User: The target is a DUF3368 domain-containing protein from Nostoc.

Target sequence: MQIVLNSSPLIFLAKLSYLNQFIEYPDDFYIPQSVAEEISAKSDPASQTIQTLINTGKLQVRTSSLKTLLNSLNQRLGKGESEAIALGIELNADYILLDDSTARREAKRLGLSIKGTLAVIKKL

Starting minibinder: QRELNRLALRIETTMKQLIEAMGDPERFARYKARFLSLVEQRKALAKKLGVKYDDSEDKMFENVLGRIEEELQ

Computed backbone of the complex, before any changes:
Amino acid sequence: MQIVLNSSPLIFLAKLSYLNQFIEYPDDFYIPQSVAEEISAKSDPASQTIQTLINTGKLQVRTSSLKTLLNSLNQRLGKGESEAIALGIELNADYILLDDSTARREAKRLGLSIKGTLAVIKKL
Amino acid sequence: QRELNRLALRIETTMKQLIEAMGDPERFARYKARFLSLVEQRKALAKKLGVKYDDSEDKMFENVLGRIEEELQ
């Protein structure tokens, strides 16, 4: 499957030590460029774990070219959330990992499949 | 600064315990109370030390706690 992660679920999974197990699934994992930039600005152990997964290609960094959609989403959502939704559309992602209620509602309105961090943890 | 990091780690551990306690209402209630207390302790310590407090991690954990509570109702 193709899975897009926003920063909040990514950081949560890393901090609670679920991320390495999750990305061993035979799926393709993508994060927005803005999320990768947010991670690179941090130095805590969770951020270092995420950075290693980016550097080894386990987390694939992508930038969305849907500027009009991004501009519209950014009026209501954070930059990482907006980019995750836009990437979900561009990549035909099987689902997007989002926890924020407003972001989840917007993704559903756009016809995207979404899961929360809790759903991932229960699968593990 | 070391104490702030220690509180952050305790918050993380307590959140994991909350997830594990979803099938046990009494344990869940105890871990929820501990989680909320630790978050307040971290906020208070940051204020005492004059350190700028970033609540982004609090929001992250609170969102997941809200999803857990929705599932348990």

All structures and binding effects discussed here are predicted by computer, not measured. What does Gly23Tyr do in the binder?

Model: The mutant ranks worse. Gly23 lies in a loop and has no lasting contact with the target, and the tyrosine only grazes target Lys122. That may be too little return for losing a glycine, which allows backbone turns that other residues find difficult. The starting sequence remains the working design.

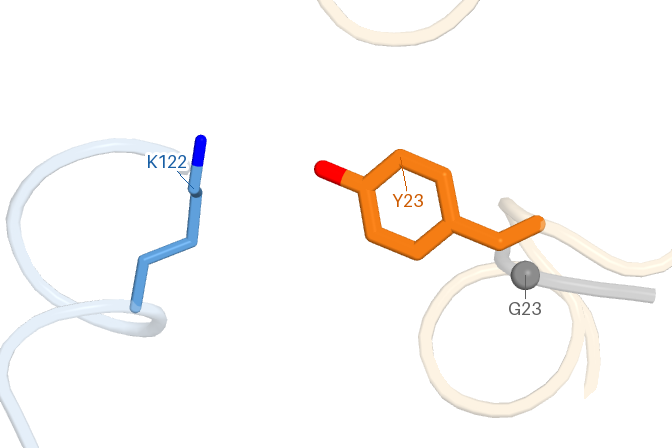
Gly23Tyr near target Lys122, with the old side chain in gray, the new one in orange and target residues in blue. The close-ups each come from a single predicted structure, whose polar contacts are dashed; the text goes by what most predictions agree on, which may be fewer bonds.

User: What about Glu57Asp/Asn63Asp?

Model: The pair is predicted to be neutral and is not kept. Both sit in the binder's third helix. Asp57 preserves the glutamate's salt bridge to target Lys15. Asn63 only brushes target Asp99 and Asp100, whereas Asp63 rests against Asp99 and brings its negative charge near Asp100. Binder Lys59 gains a salt bridge to Asp100, and binder Arg67 a hydrogen bond to target Ser101, so gains and repulsion may cancel.

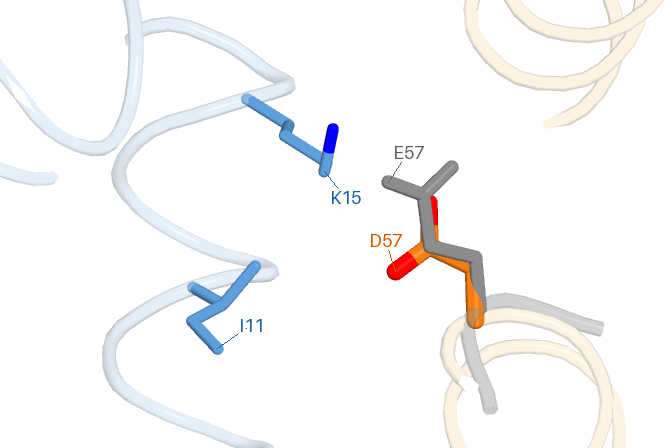
Glu57Asp with target Ile11 and Lys15.

User: And Ile19Arg?

Model: Predicted binding is far weaker. Ile19, in the first helix, nestles against target Phe12 and Ile121. The mutant cannot be placed reliably on the target, so its contacts are unknown, but a charged group probably suits this hydrophobic patch poorly.

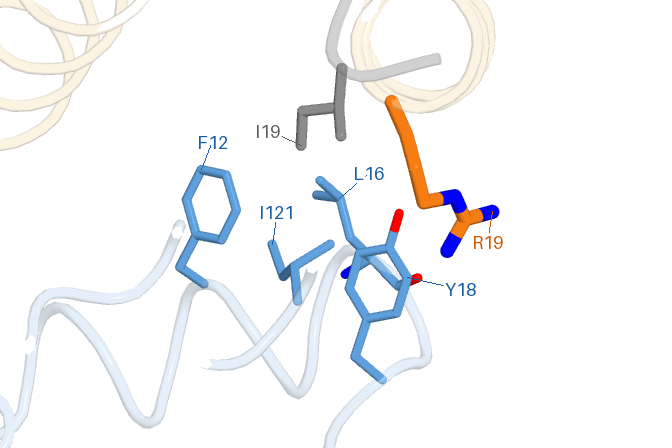
Ile19Arg, overlaid on the earlier design's pose, with target Phe12, Leu16, Tyr18 and Ile121.

User: How does Glu71Met fare?

Model: It is inferior by the score. Glu71, near the end of the third helix, forms a salt bridge with target Lys122. Methionine still touches that lysine and also reaches target Leu118, but the added nonpolar contact apparently does not repay the lost charge pair.

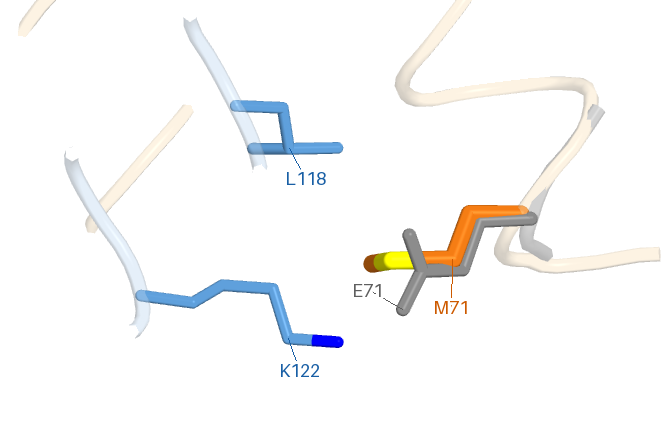
Glu71Met with target Leu118 and Lys122.

User: What happens with Glu12Gly/Glu71Arg?

Model: This mutant ranks much worse, and its binding position is uncertain. Both salt-bridging glutamates are gone: Glu12 in the first helix pairs with target Lys15, and Glu71 with target Lys122. Glycine could also loosen the helix, and arginine could repel Lys122. The effects of the two edits cannot be separated.

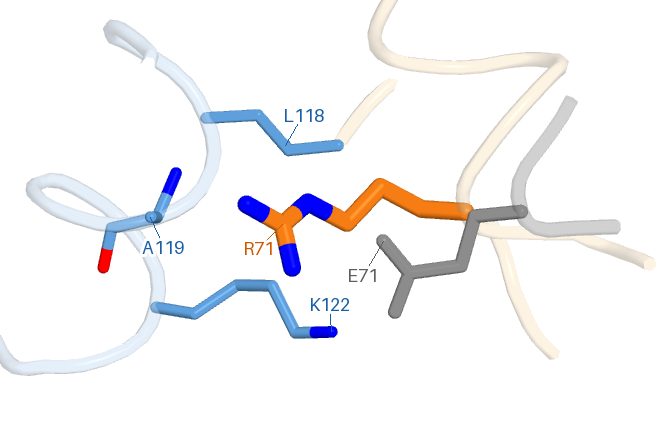
Glu71Arg, superimposed on the earlier design's pose, with target Leu118, Ala119 and Lys122.

User: What does Ile68Val do?

Model: It is predicted to weaken binding. Either side chain at this third-helix position meets target Leu118, and binder Glu71 now touches that leucine too. The contacts show no clear loss, though valine, a carbon smaller, may fit less snugly.

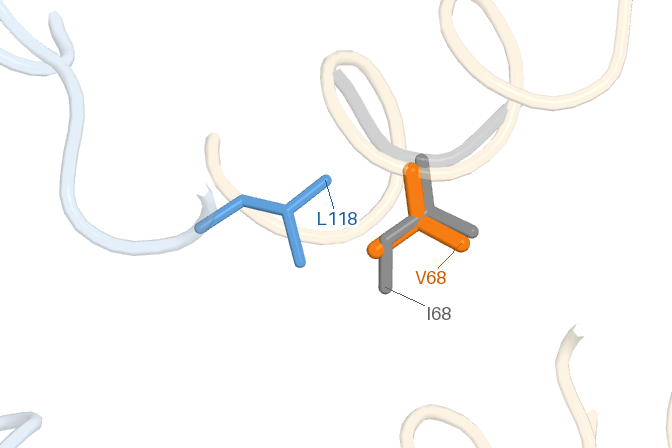
Ile68Val beside target Leu118.

User: And Met15Phe/Asn63Asp?

Model: The combination is predicted to be strongly deleterious, and no dependable complex emerges. In the working design, Met15 of the first helix lies across target Phe12 and Leu16. Since Asn63Asp is tolerated alongside Glu57Asp, suspicion falls on the rigid phenylalanine ring, though this mutant does not isolate it.

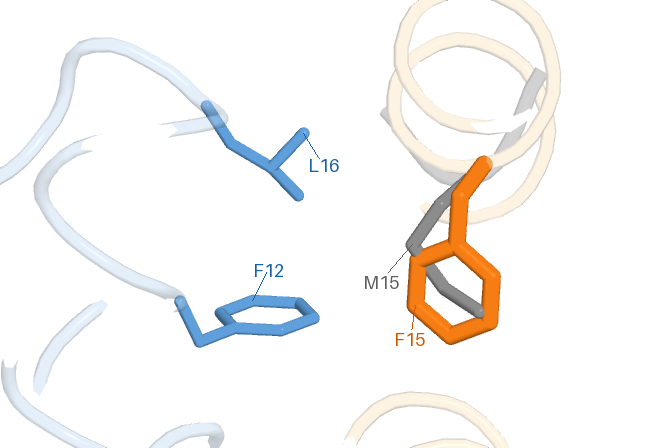
Met15Phe with target Phe12 and Leu16.

User: What about Met15Ile on its own?

Model: It ranks far worse, again without a trustworthy binding position. Isoleucine is hydrophobic and similar in size to methionine, but it branches next to the backbone. The surface formed by target Phe12 and Leu16 seems to need methionine's reach and flexibility.

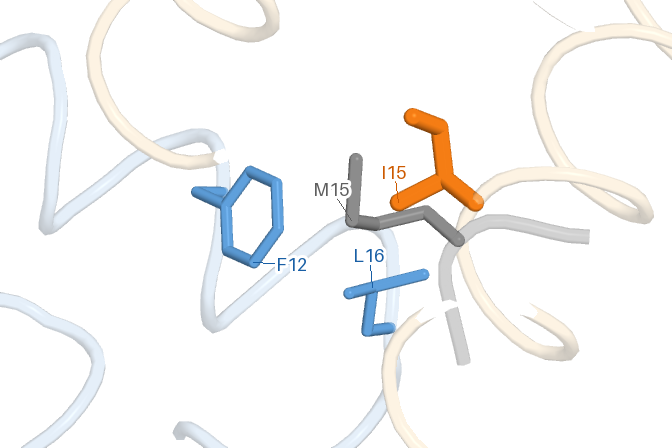
Met15Ile with target Phe12 and Leu16.

User: How does Arg67Gln do?

Model: Predicted binding is far stronger, and this mutant becomes the working design. Arg67, in the third helix, lies against target Arg104, putting positive charges together. Gln67 instead hydrogen-bonds to target Asp99 and to the backbone of target Thr117 and Leu118, while fitting against Gly116 and Leu118. Nearby, binder Asn63 settles against Asp99 and binder Val64 against Thr117. The gain likely comes both from relieving repulsion and from an amide that can donate and accept hydrogen bonds.

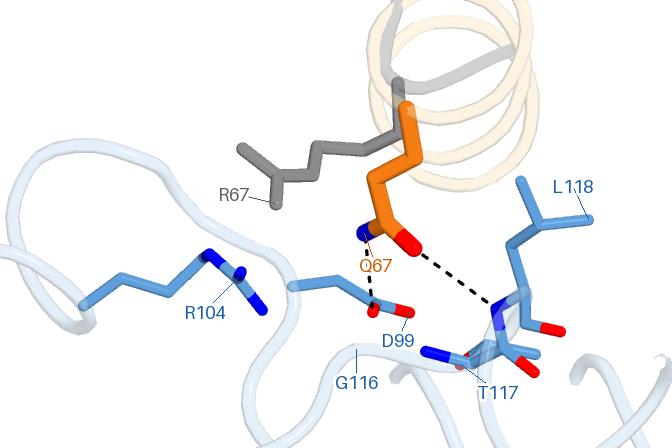
Arg67Gln among target Asp99, Arg104, Gly116, Thr117 and Leu118.

User: What does Glu12Asp/Met15Val do on that background?

Model: It is far inferior by the score. Asp12 keeps the salt bridge to target Lys15 but no longer lies snugly against it, and Val15 touches target Phe12 without reaching Leu16. Binder Gln67 also loses its contact with target Gly116 and its bond to the Thr117 backbone. Shortening these side chains may shift the whole binder, but neither edit can be singled out.

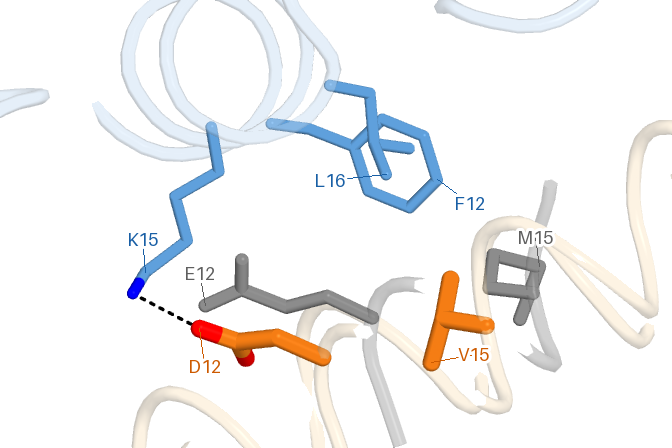
Glu12Asp/Met15Val with target Phe12, Lys15 and Leu16.

User: And Val64Thr?

Model: This edit is predicted to weaken binding greatly. Val64, in the third helix, sits against target Phe12 and Thr117. Threonine has nearly the same shape, with a hydroxyl replacing a methyl, yet retains only Phe12. Binder Asn63 leaves target Asp99, and binder Gln67 loses its hold on Gly116 and the Thr117 backbone. A nonpolar residue here seems to help seat its neighbors.

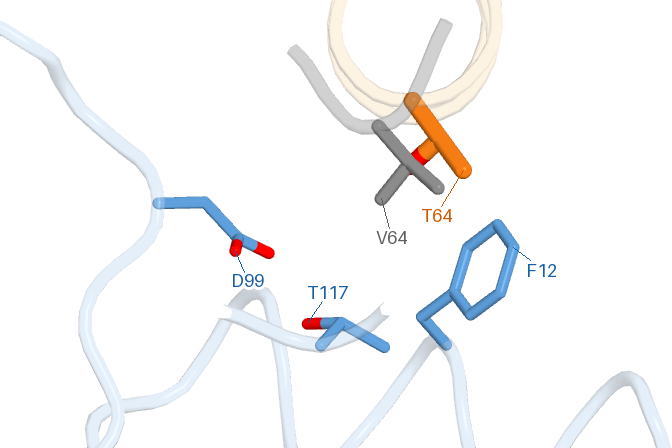
Val64Thr with target Phe12, Asp99 and Thr117.

User: What is the result of Glu12Arg/Met60Val?

Model: The mutant ranks much worse. Arg12 touches target Leu16 but replaces the salt bridge to target Lys15 with a meeting of like charges. In the third helix, Met60 covers target Ser8, Ile11 and Phe12, while the shorter valine misses Ile11. Either change could contribute.

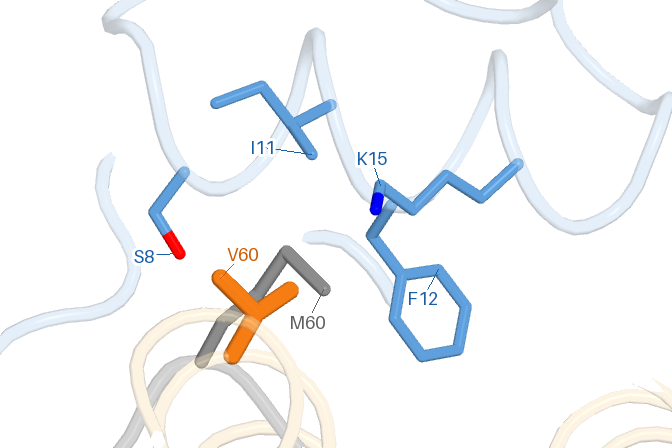
Met60Val with target Ser8, Ile11, Phe12 and Lys15.

User: How about Val64Ile?

Model: Predicted binding is much weaker. Isoleucine keeps target Phe12 and Thr117 and adds Asp99, so lost contacts do not explain the result. The extra carbon may crowd the aspartate. Together with the threonine mutant, this suggests that position 64 is sensitive to both size and polarity.

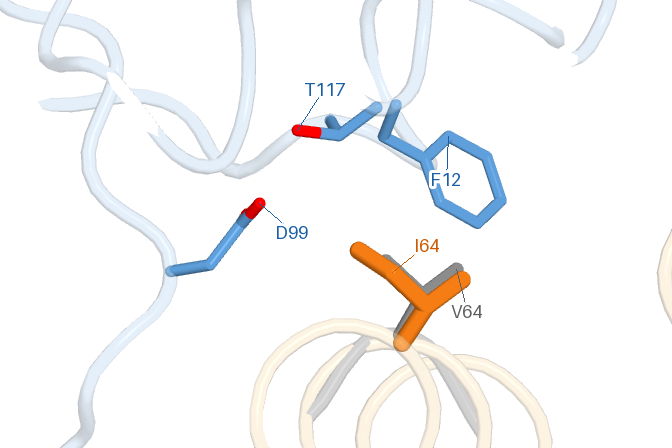
Val64Ile with target Phe12, Asp99 and Thr117.

User: And Met15Gln?

Model: It is predicted to be highly deleterious, leaving the binder's placement in doubt. Glutamine is unbranched near the backbone and about as long as methionine, but it would offer a polar amide to target Phe12 and Leu16. Taken together, the edits here suggest a need for both methionine's shape and its nonpolar character.

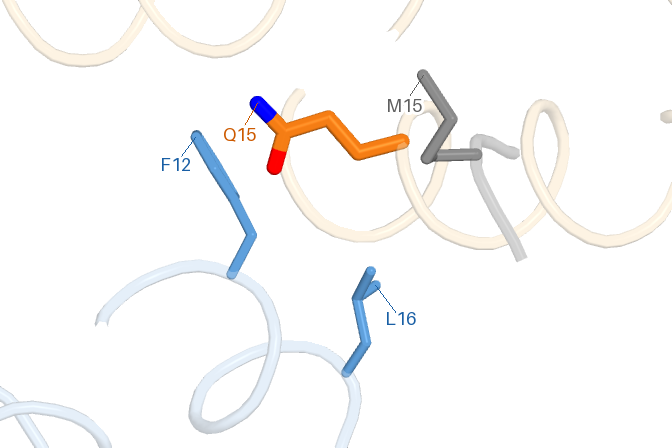
Met15Gln with target Phe12 and Leu16.

User: What does Lys16Tyr/Met60His do?

Model: It ranks far worse and yields no reliable complex. Binder Lys16, in the first helix, leans on target Leu16, and Met60 spans target Ser8, Ile11 and Phe12. Both flexible chains become rigid rings, and histidine is also more polar than methionine. Either could spoil the fit.

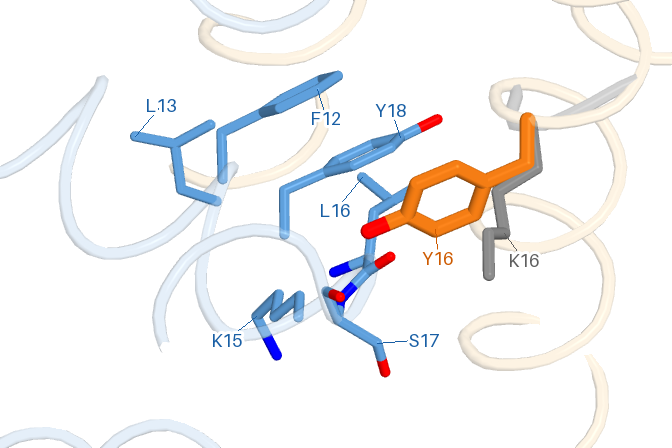
Lys16Tyr, laid over the earlier design's pose, with target Phe12, Leu13, Lys15, Leu16, Ser17 and Tyr18.

User: What about Asn63Phe?

Model: The mutant is greatly inferior by the score. Phenylalanine touches target Asp99 as asparagine does, but binder Gln67 loses its hydrogen bonds to Asp99 and the Thr117 backbone, along with its Gly116 contact. The bulky ring probably disturbs the glutamine, which sits a helical turn away.

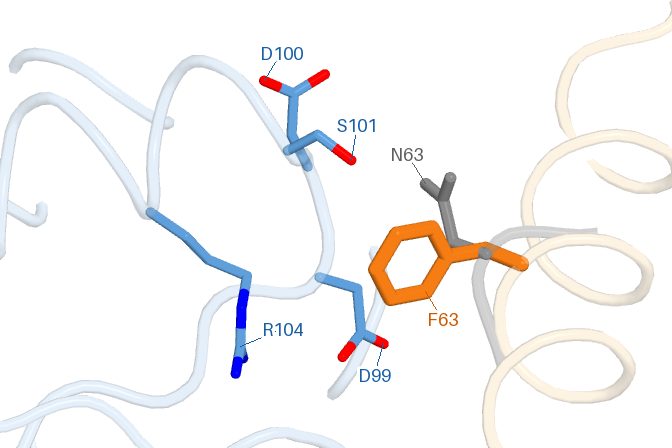
Asn63Phe with target Asp99, Asp100, Ser101 and Arg104.

User: And Glu57Asp alone?

Model: It ranks about the same and is not kept. Aspartate holds the salt bridge to target Lys15 with less side-chain contact, while binder Met60 now touches that lysine. Length appears to matter little when the charge is preserved.

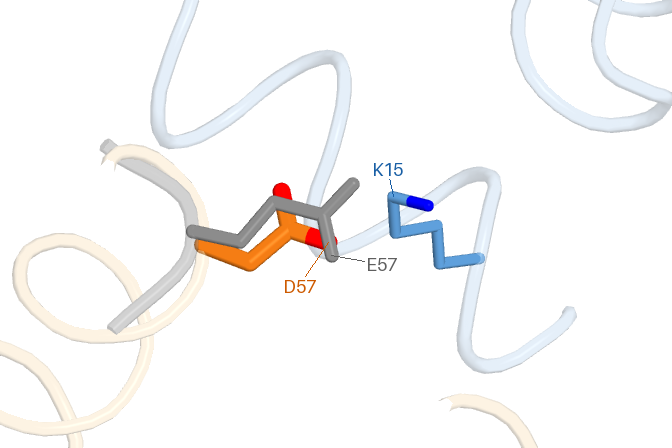
Glu57Asp beside target Lys15.

User: How does Gln1Asn/Asn63Asp fare?

Model: The pair is predicted to strengthen binding, and both edits enter the working design. Position 1, at the binder's N-terminus, has no persistent target contact either way. Asp63 stays against target Asp99 and sits near the like-charged Asp100. Meanwhile, binder Lys59 gains a salt bridge to Asp100, and binder Glu12 reaches target Leu16. That bridge also appears with Glu57Asp/Asn63Asp, so Asp63 may help position Lys59. That earlier pair shows no net gain, however, and neither of the present edits can take sole credit.

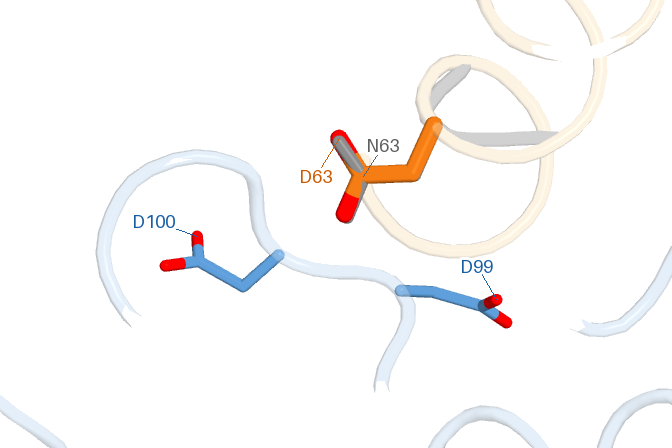
Asn63Asp with target Asp99 and Asp100.

User: Which design is best overall, and what does this target want from a binder?

Model: The best carries Gln1Asn/Asn63Asp/Arg67Gln. It ranks far better than the start, with a confidently predicted interface, and its large step comes from Arg67Gln.

Final sequence: NRELNRLALRIETTMKQLIEAMGDPERFARYKARFLSLVEQRKALAKKLGVKYDDSEDKMFEDVLGQIEEELQ

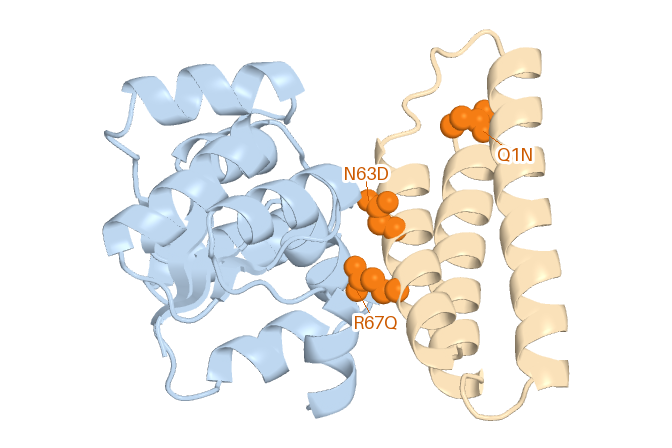
The final complex, with the target in pale blue, the binder in pale orange and side chains that differ from the start as orange spheres.

The predictions favor a closely fitted hydrophobic center around target Phe12, Leu16, Leu118 and Ile121. On the binder, that means flexible methionine at 15, isoleucine at 19 and 68, and valine at 64. Met60 also belongs to this center, though it is only replaced alongside other edits, and Phe61 and Met22 contribute contacts but are untested.

Beside the center, the predictions favor neutral glutamine at binder position 67, bonding to target Asp99 and the backbone of Thr117 and Leu118, with a small polar neighbor, aspartate or asparagine, at 63. Around the edge, they favor complementary charges: binder Glu12 and either acidic residue at 57 for target Lys15, Glu71 for target Lys122, and possibly Lys59 for target Asp100.

They argue against a positive charge facing target Arg104, giving up the acids that face the target's lysines, and bulky rings at binder positions 23 or 63. In the center, they disfavor polar or charged side chains, and even small changes of shape at 15 and 64 are predicted to weaken binding greatly.